Pairing a minibinder with the strand edge of a DUF7718 family protein

An exposed β-strand offers a binder a row of backbone hydrogen bonds, but those bonds carry little specificity, and the side chains must suit their surroundings as well. On this target, a DUF7718 family protein from Dermabacteraceae, the site comprised such a strand and a neighbouring helix, both mixing hydrophobic and acidic residues. Every structure and binding outcome described here was computed, and none was measured.

Target sequence: MTAKPKPEQYTPPPQAACTVETTLVDIGDHLQIEIVQHIYRGKVVRFAIMLYYDDGSERLAEVSRIDTCHGAVHRHRMREGIGDTGETDIIQYIHVDGTEWDVVNSMYDYALDQMFDHAHEYFRRWKQ

Starting 63-residue binder: MKITQYINIREDDGIWYLRHLVIDADGNILDEEELEFDTKQDALDYAREALKDYPKLYAKLQQ

Folding the sequences together gives this model.
């Protein structure tokens, strides 16, 4: 038997094969949630959920983000004045084993709940 | 295909309104609704549950 290759990193279906949906939710308190998702064959195969703060300037400040880049569902940490700190929390690895689309699809529901449940907490931590 | 959705939650005189607008890449309105809720949390709960279902719905509309 040959040595097994390393597991491949999850690559979602190409954008051209997907329906791309962008959703903007104004949740008040100067906070807005933006959702970008790629849907392939009835399943969410890639997503990014962003929390933005509008301080009255011309640009929205990114407060928090949960996305599926680099083969995992993870949350990116942002800080006021700094932006993306480079720190991430891995929530779920997306293993290429035949379940990857189901995992991403179910993790979309989880990430959505996390963002809606914790938006003000994410804002508070971002502002400190 | 690109779909854009807007969900706006606003309060007026103790009533929480949720407006949901769905448009295609050309700006055509595919769907629009406005709902009333007693609390902000009820509106937010509706929005999150609807957003779990809408991607599947609009993907089907392409067929």
């Amino acid at each position: 038997m040959t040595a097994k290759p390393k597991p491949e990193q999850y690559t979602p279906p190409p954008q051209a094969a997907c329906t791309v949906e962008t959703t903007l939710v104004d949740i008040g308190d100067h906070l807005q949630i933006e959702i970008v998702q790629h849907i392939y064959r009835g399943k969410v195969v890639r997503f990014a959920i962003m929390l933005y703060y509008d301080d009255g300037s011309e640009r929205l400040a990114e407060v928090s983000r949960i996305d599926t880049c680099h083969g995992a569902v993870h949350r990116h940490r942002m800080r006021e004045g700094i932006g993306d700190t480079g720190e991430t929390d891995i929530i779920q690895y997306i293993h290429v084993d035949g379940t990857e689309w189901d995992v991403v699809n179910s993790m979309y529901d989880y990430a959505l709940d996390q963002m809606f449940d914790h938006a003000h907490e994410y804002f508070r931590r971002w502002k400190q | 295909m690109k779909i854009t959705q807007y969900i706006n939650i606003r309060e007026d005189d103790g009533i929480w309104y949720l407006r949901h607008l769905v448009i295609d890449a050309d700006g055509n309105i595919l769907d629009e609704e406005e709902l009333e809720f007693d609390t902000k949390q009820d509106a937010l709960d509706y929005a999150r549950e609807a957003l779990k279902d809408y991607p599947k719905l609009y993907a089907k509309l392409q067929q």

The binder's first strand paired with the target from V20 to D26, while its helix lay against the target surface around Y108, D113 and F116. Each candidate was compared with the best design so far, the incumbent. Substitutions always refer to the binder.

The first candidate was N8D/I9A. Binder N8 had hydrogen-bonded to target D26, which I9 only grazed. The variant was predicted to be a stronger binder and became the incumbent. D8 rested against D26 without the hydrogen bond, A9 remained peripheral, and binder I7 gained contact with target T23. These contacts did not readily explain the gain, since adjacent carboxylates ordinarily repel.

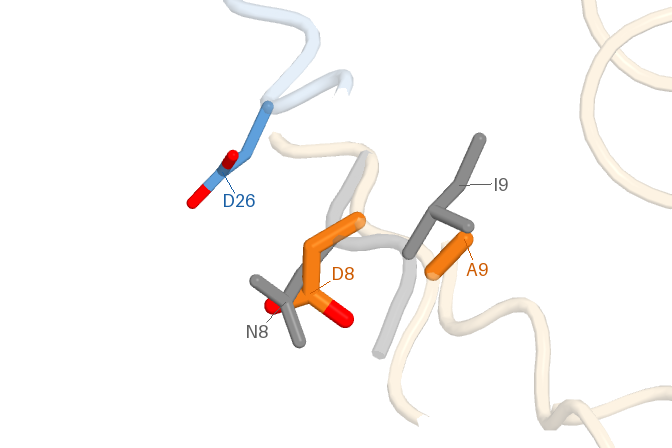
N8D/I9A beside target D26, with old side chains in gray, new ones in orange and target residues in blue. Throughout, dashed lines are the polar contacts of just the one model drawn; the discussion ignores those that don't recur across predictions.

Y6F/I7A altered binder Y6, which lay against target L24, and I7, which touched T23 and V25 and made backbone bonds to L24 and D26. In silico, the pair lowered affinity sharply. F6 still met L24, and A7 kept the backbone bonds and V25, but its T23 contact disappeared, as did a hydrogen bond from binder Q5 to T23. Alanine's small size and weak strand preference were plausible causes, although neither substitution was tested alone.

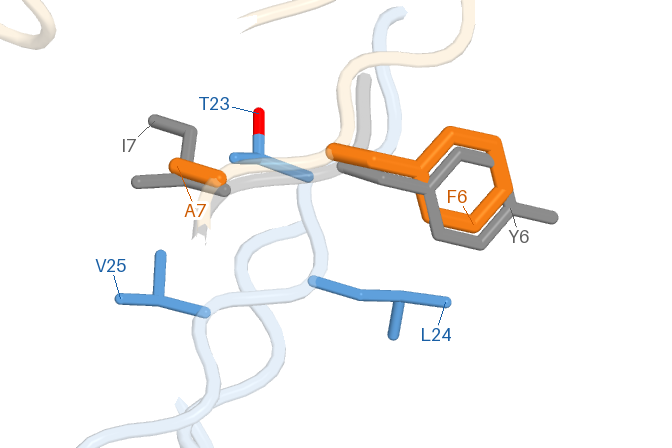
Y6F/I7A with target T23, L24 and V25.

I7L/K52F replaced the same isoleucine together with binder K52, which touched target D109 and formed a salt bridge with D113. Grafting these onto the incumbent greatly loosened its predicted grip. L7 lost T23, while F52 lay against D109, L112 and D113. New packing appeared elsewhere, but it may not have repaid the cost of putting a nonpolar ring beside acidic groups or of losing β-branching in the strand.

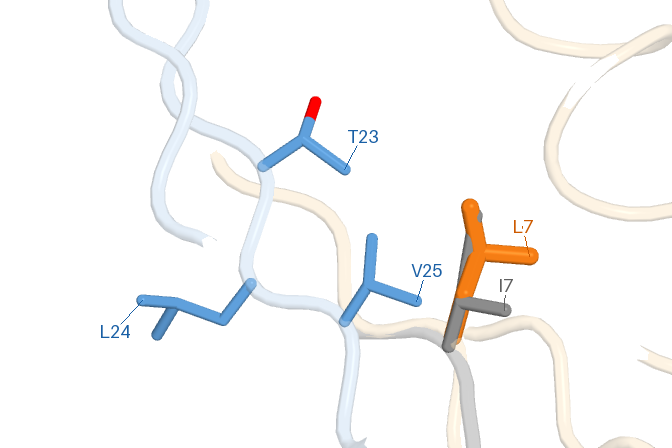
I7L with target T23, L24 and V25.

In R48Y/Y58K, the outgoing R48 had lain along target L112, D113 and F116 and formed salt bridges with D113 and D117, whereas Y58 had only brushed E21. With these substitutions, binding was expected to be far poorer. Y48 preserved the packing but not the salt bridges, and K58 scarcely reached target I39 and G42. The loss of positive charge against the acidic helix was the likelier cause.

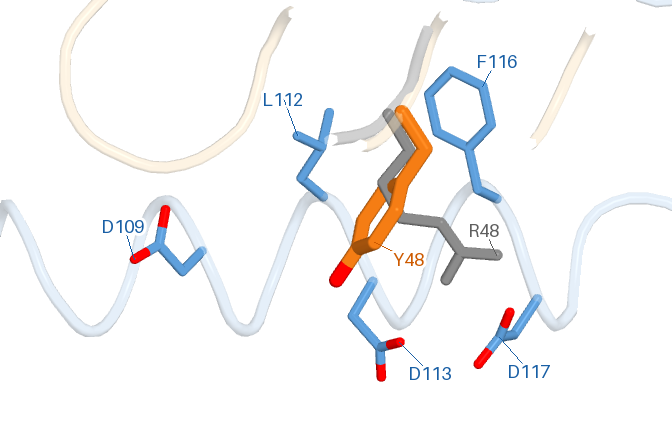
R48Y with target D109, L112, D113, F116 and D117.

K2L changed a binder lysine that made only glancing contact with target Q15 and V20. The mutant was predicted to bind much less avidly than the incumbent. No reliable bound arrangement emerged, so its contacts could not be read. The lysine's slight role at the interface did not account for so large an effect.

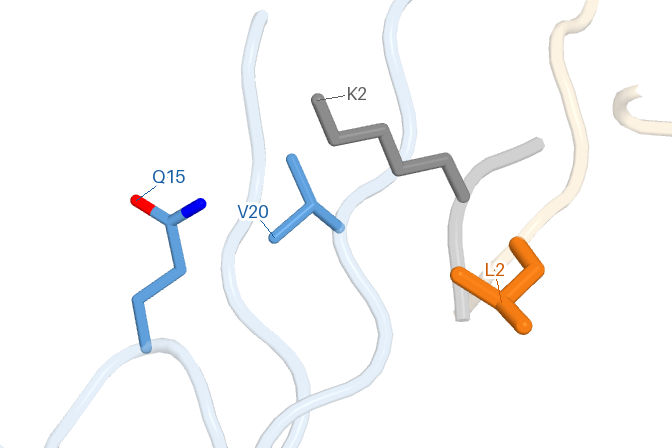
K2L, laid onto the earlier design's pose, with target Q15 and V20.

I3K/R10Y replaced binder I3, which touched target E21 and made backbone bonds to V20 and T22, and R10, which formed a salt bridge with D26. With both in place, the binder was modelled as binding more loosely. K3 barely reached E21 and T22, Y10 found no stable partner, and binder M1 lost its hold on target T19 and V20. The end of the paired strand appeared to have frayed, although the missing salt bridge could also have contributed.

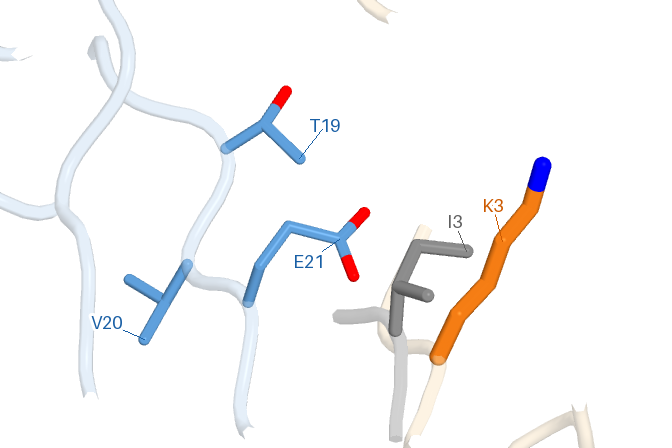
I3K with target T19, V20 and E21.

L51M concerned a binder leucine that sat against target T23 and F116, with a hydrogen bond from its backbone to Y108. This variant was a weaker predicted binder than the incumbent. M51 retained T23 and Y108 but no longer packed against F116. The compact, branched leucine probably fitted the space between target strand and helix better than the flexible methionine.

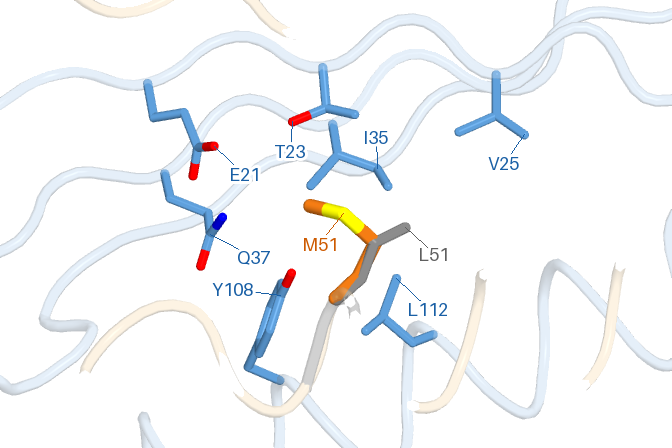
L51M with target E21, T23, V25, I35, Q37, Y108 and L112.

M1D/T4A altered binder M1, which rested on target T19 and made a backbone bond to V20, and T4, which grazed T22. The computed affinity fell. D1 kept the backbone bond but lost the T19 packing, while A4 stayed marginal. A short, charged side chain may have covered T19 poorly, and removing threonine may also have weakened the strand.

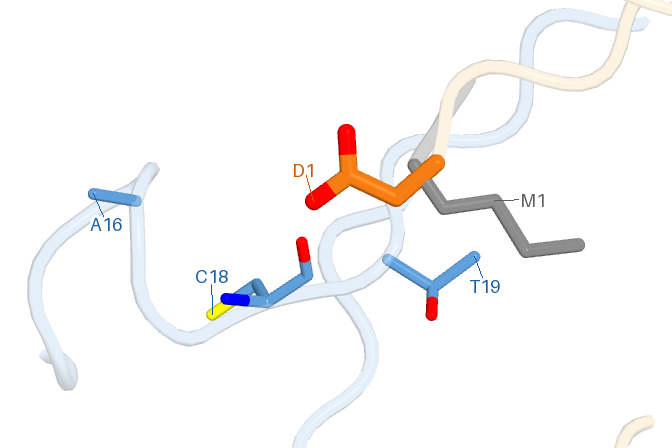
M1D with target A16, C18 and T19.

Y6F/Y58H exchanged the binder tyrosines that lay against target L24 and just within reach of E21, respectively. Introducing the pair left the predicted grip essentially unchanged, and the incumbent was retained. F6 preserved the L24 contact, and H58 settled against T19 and I39 without evident benefit. Unless the effects cancelled, the hydroxyl of Y6 was dispensable, which pointed to I7A as the main liability in Y6F/I7A.

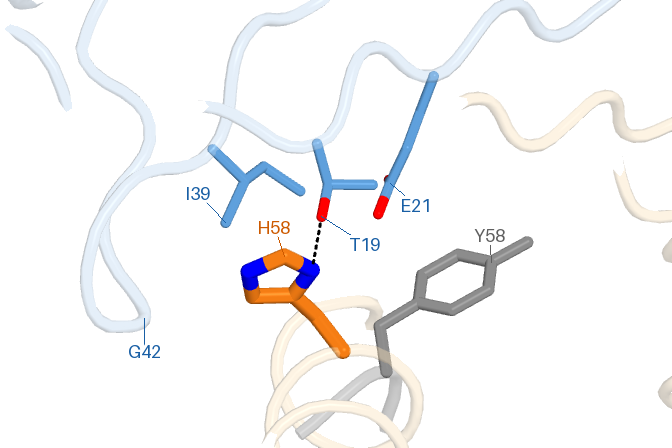
Y58H with target T19, E21, I39 and G42.

I3N/R10Y again replaced binder I3, paired with target V20 and T22 and touching E21, along with R10, the partner of D26. Binding was predicted to be poorer. Like lysine before it, N3 lost the backbone pairing, and binder M1 again left target T19, while Y10 made no lasting contact. This suggested that position 3 needed a hydrophobic strand former, but both candidates carried R10Y, so the blame could not be apportioned.

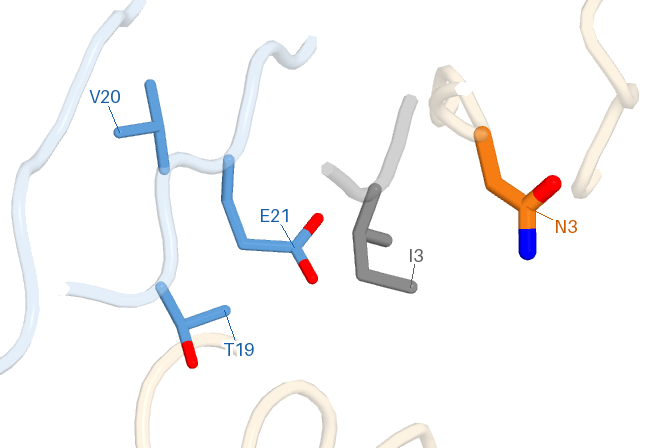
I3N with target T19, V20 and E21.

R48W, on its own, replaced the binder arginine that spanned target L112 and F116 and paired with D113 and D117. The mutant was expected to bind far less avidly, and it could not be placed on the target with confidence. Together with the tyrosine result, this suggested that an aromatic ring could not stand in for arginine, which offers both an aliphatic stem and a charged tip.

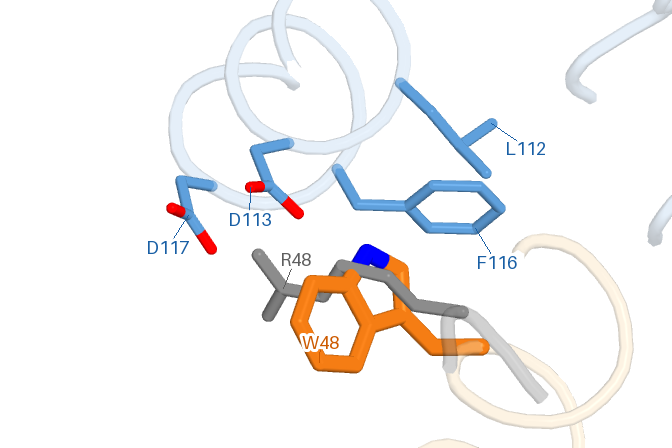
R48W with target L112, D113, F116 and D117.

Q5E/K40A changed binder Q5, which packed against and hydrogen-bonded to target T23, and K40, which bonded to the I27 backbone and formed a salt bridge with D29. Once these were introduced, the modelled binding was much looser. E5 kept its backbone bonds to T22 and L24 but brought a negative charge close to E21, and A40 lost steady contact altogether. Both changes plausibly worsened the charge match with this acidic surface.

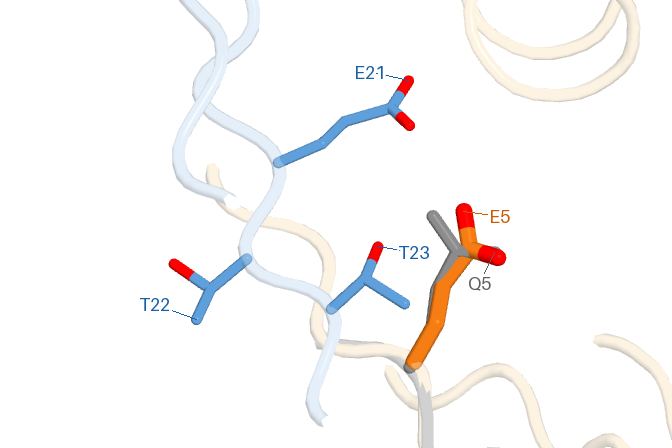
Q5E with target E21, T22 and T23.

Q5R/A9I replaced that same glutamine on target T23 and restored isoleucine at position 9, where alanine had only skimmed D26. The variant was predicted to be a stronger binder and became the incumbent. R5 lay across E21 and T23 and formed a salt bridge with E21, while I9 added a backbone bond to D26. The contrast with E5 suggested a preference for positive charge, though the extended strand pairing may have shared the credit. The gain came even though binder I7 lost T23 and D8 sat near the like charge of D26.

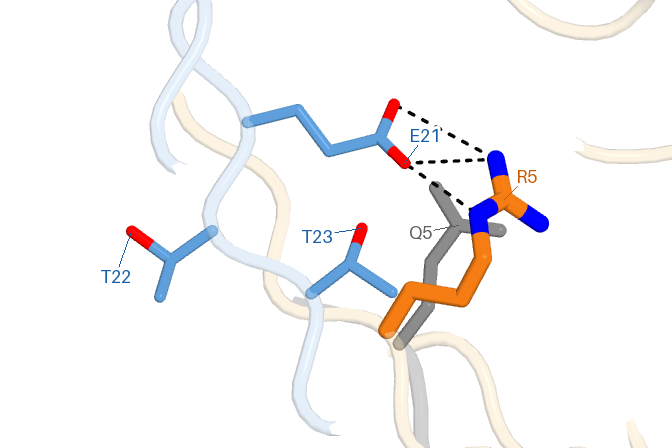
Q5R with target E21, T22 and T23.

Y54V altered a tyrosine in the binder helix that had no consistent contact with the target. In silico, it raised affinity, and it was carried forward. V54 packed against target E21, binder P55 gained K43 and Y108, and binder Y58 came to rest on E21. Removing the bulky ring apparently let this end of the helix seat more closely.

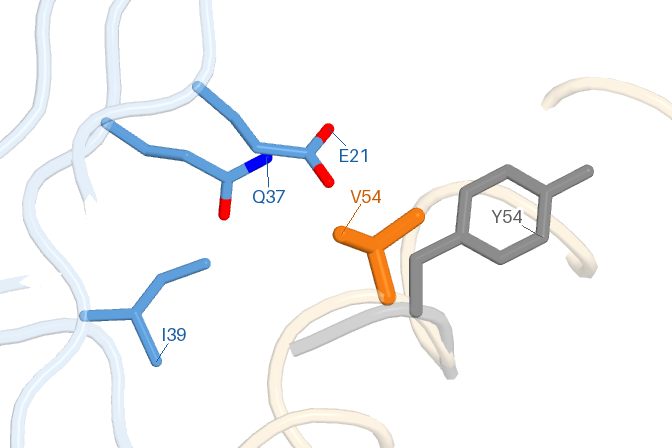
Y54V with target E21, Q37 and I39.

M1Y/L51Y replaced binder M1, now backbone-bonded to target C18 and V20 and resting on T19, and L51, which lay against T23 and F116. Grafting in both tyrosines severely loosened the predicted grip, and no dependable complex was obtained. Crowding at position 51 would agree with the close fit inferred from L51M, but an effect of M1Y could not be excluded.

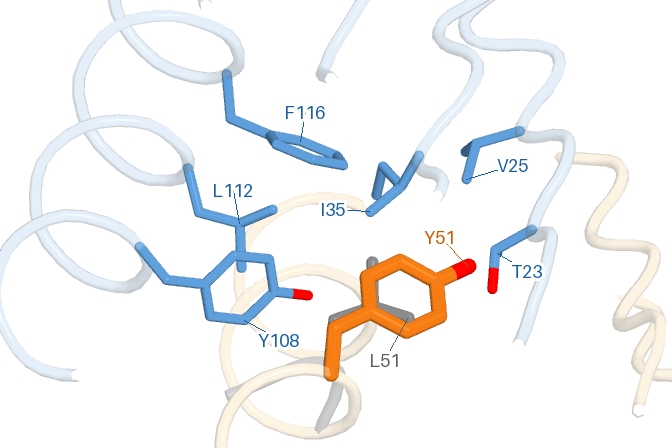
L51Y with target T23, V25, I35, Y108, L112 and F116.

M1L/I7H changed the same methionine on target T19, along with binder I7, which touched V25 and paired with L24 and D26. Binding was expected to be poorer. H7 reproduced the isoleucine's contacts and L1 kept T19 and V20, but the bond to C18 was lost. Binder P55 also left target Y108, and Q62 lost its bonds to the I39 and R41 backbone. The binder had probably shifted slightly, though which substitution moved it was unclear.

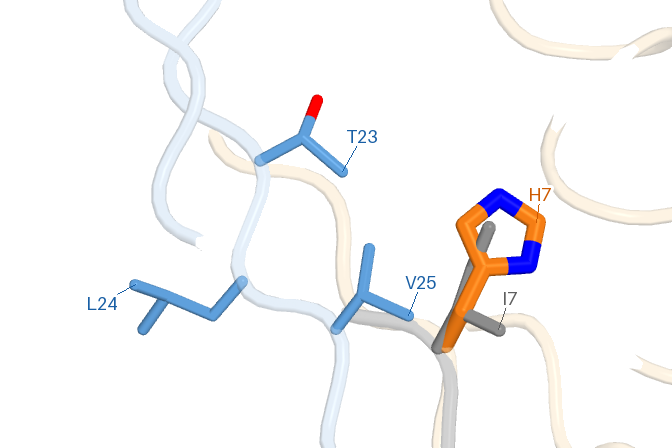
I7H with target T23, L24 and V25.

The best design overall was therefore the one obtained with Y54V. It differed from the start by Q5R/N8D/Y54V, position 9 having returned to isoleucine. Its interface was modelled with confidence, and its predicted binding was far better than that of the starting binder.

Final binder sequence: MKITRYIDIREDDGIWYLRHLVIDADGNILDEEELEFDTKQDALDYAREALKDVPKLYAKLQQ

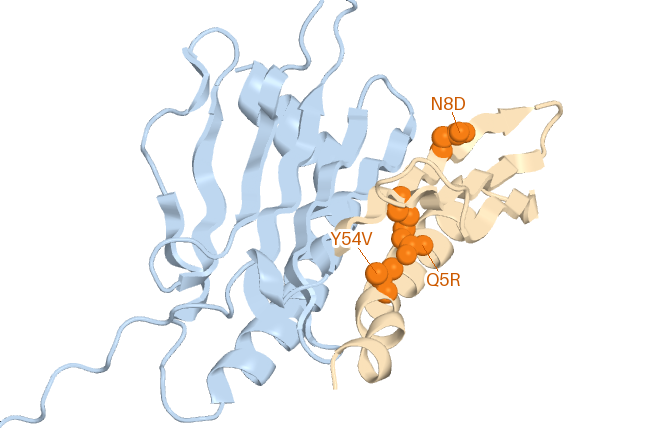
The final complex, with the target in pale blue, the binder in pale orange and side chains that differ from the start as orange spheres.

Taken together, the predictions favored a binder strand paired with the target from C18 to D26, with methionine at position 1, β-branched isoleucine at 3 and 7, and an aromatic ring at 6. They favored positive side chains facing the target's acids: R5 at E21, R10 at D26, K40 at D29, R48 at D113 and D117, and K52 at D113. In the helix, the preferred arrangement placed L44 and L51 against target F116, with a small hydrophobic residue at 54 allowing P55 and Y58 to settle. Many of these preferences rested on paired substitutions, and the clearest evidence concerned R48, L51, V54 and the unexplained need to keep K2. The changes to avoid were aromatic or neutral replacements for the basic residues, an acid facing E21, polar residues at positions 3 and 7, and excess bulk at 51 and 54.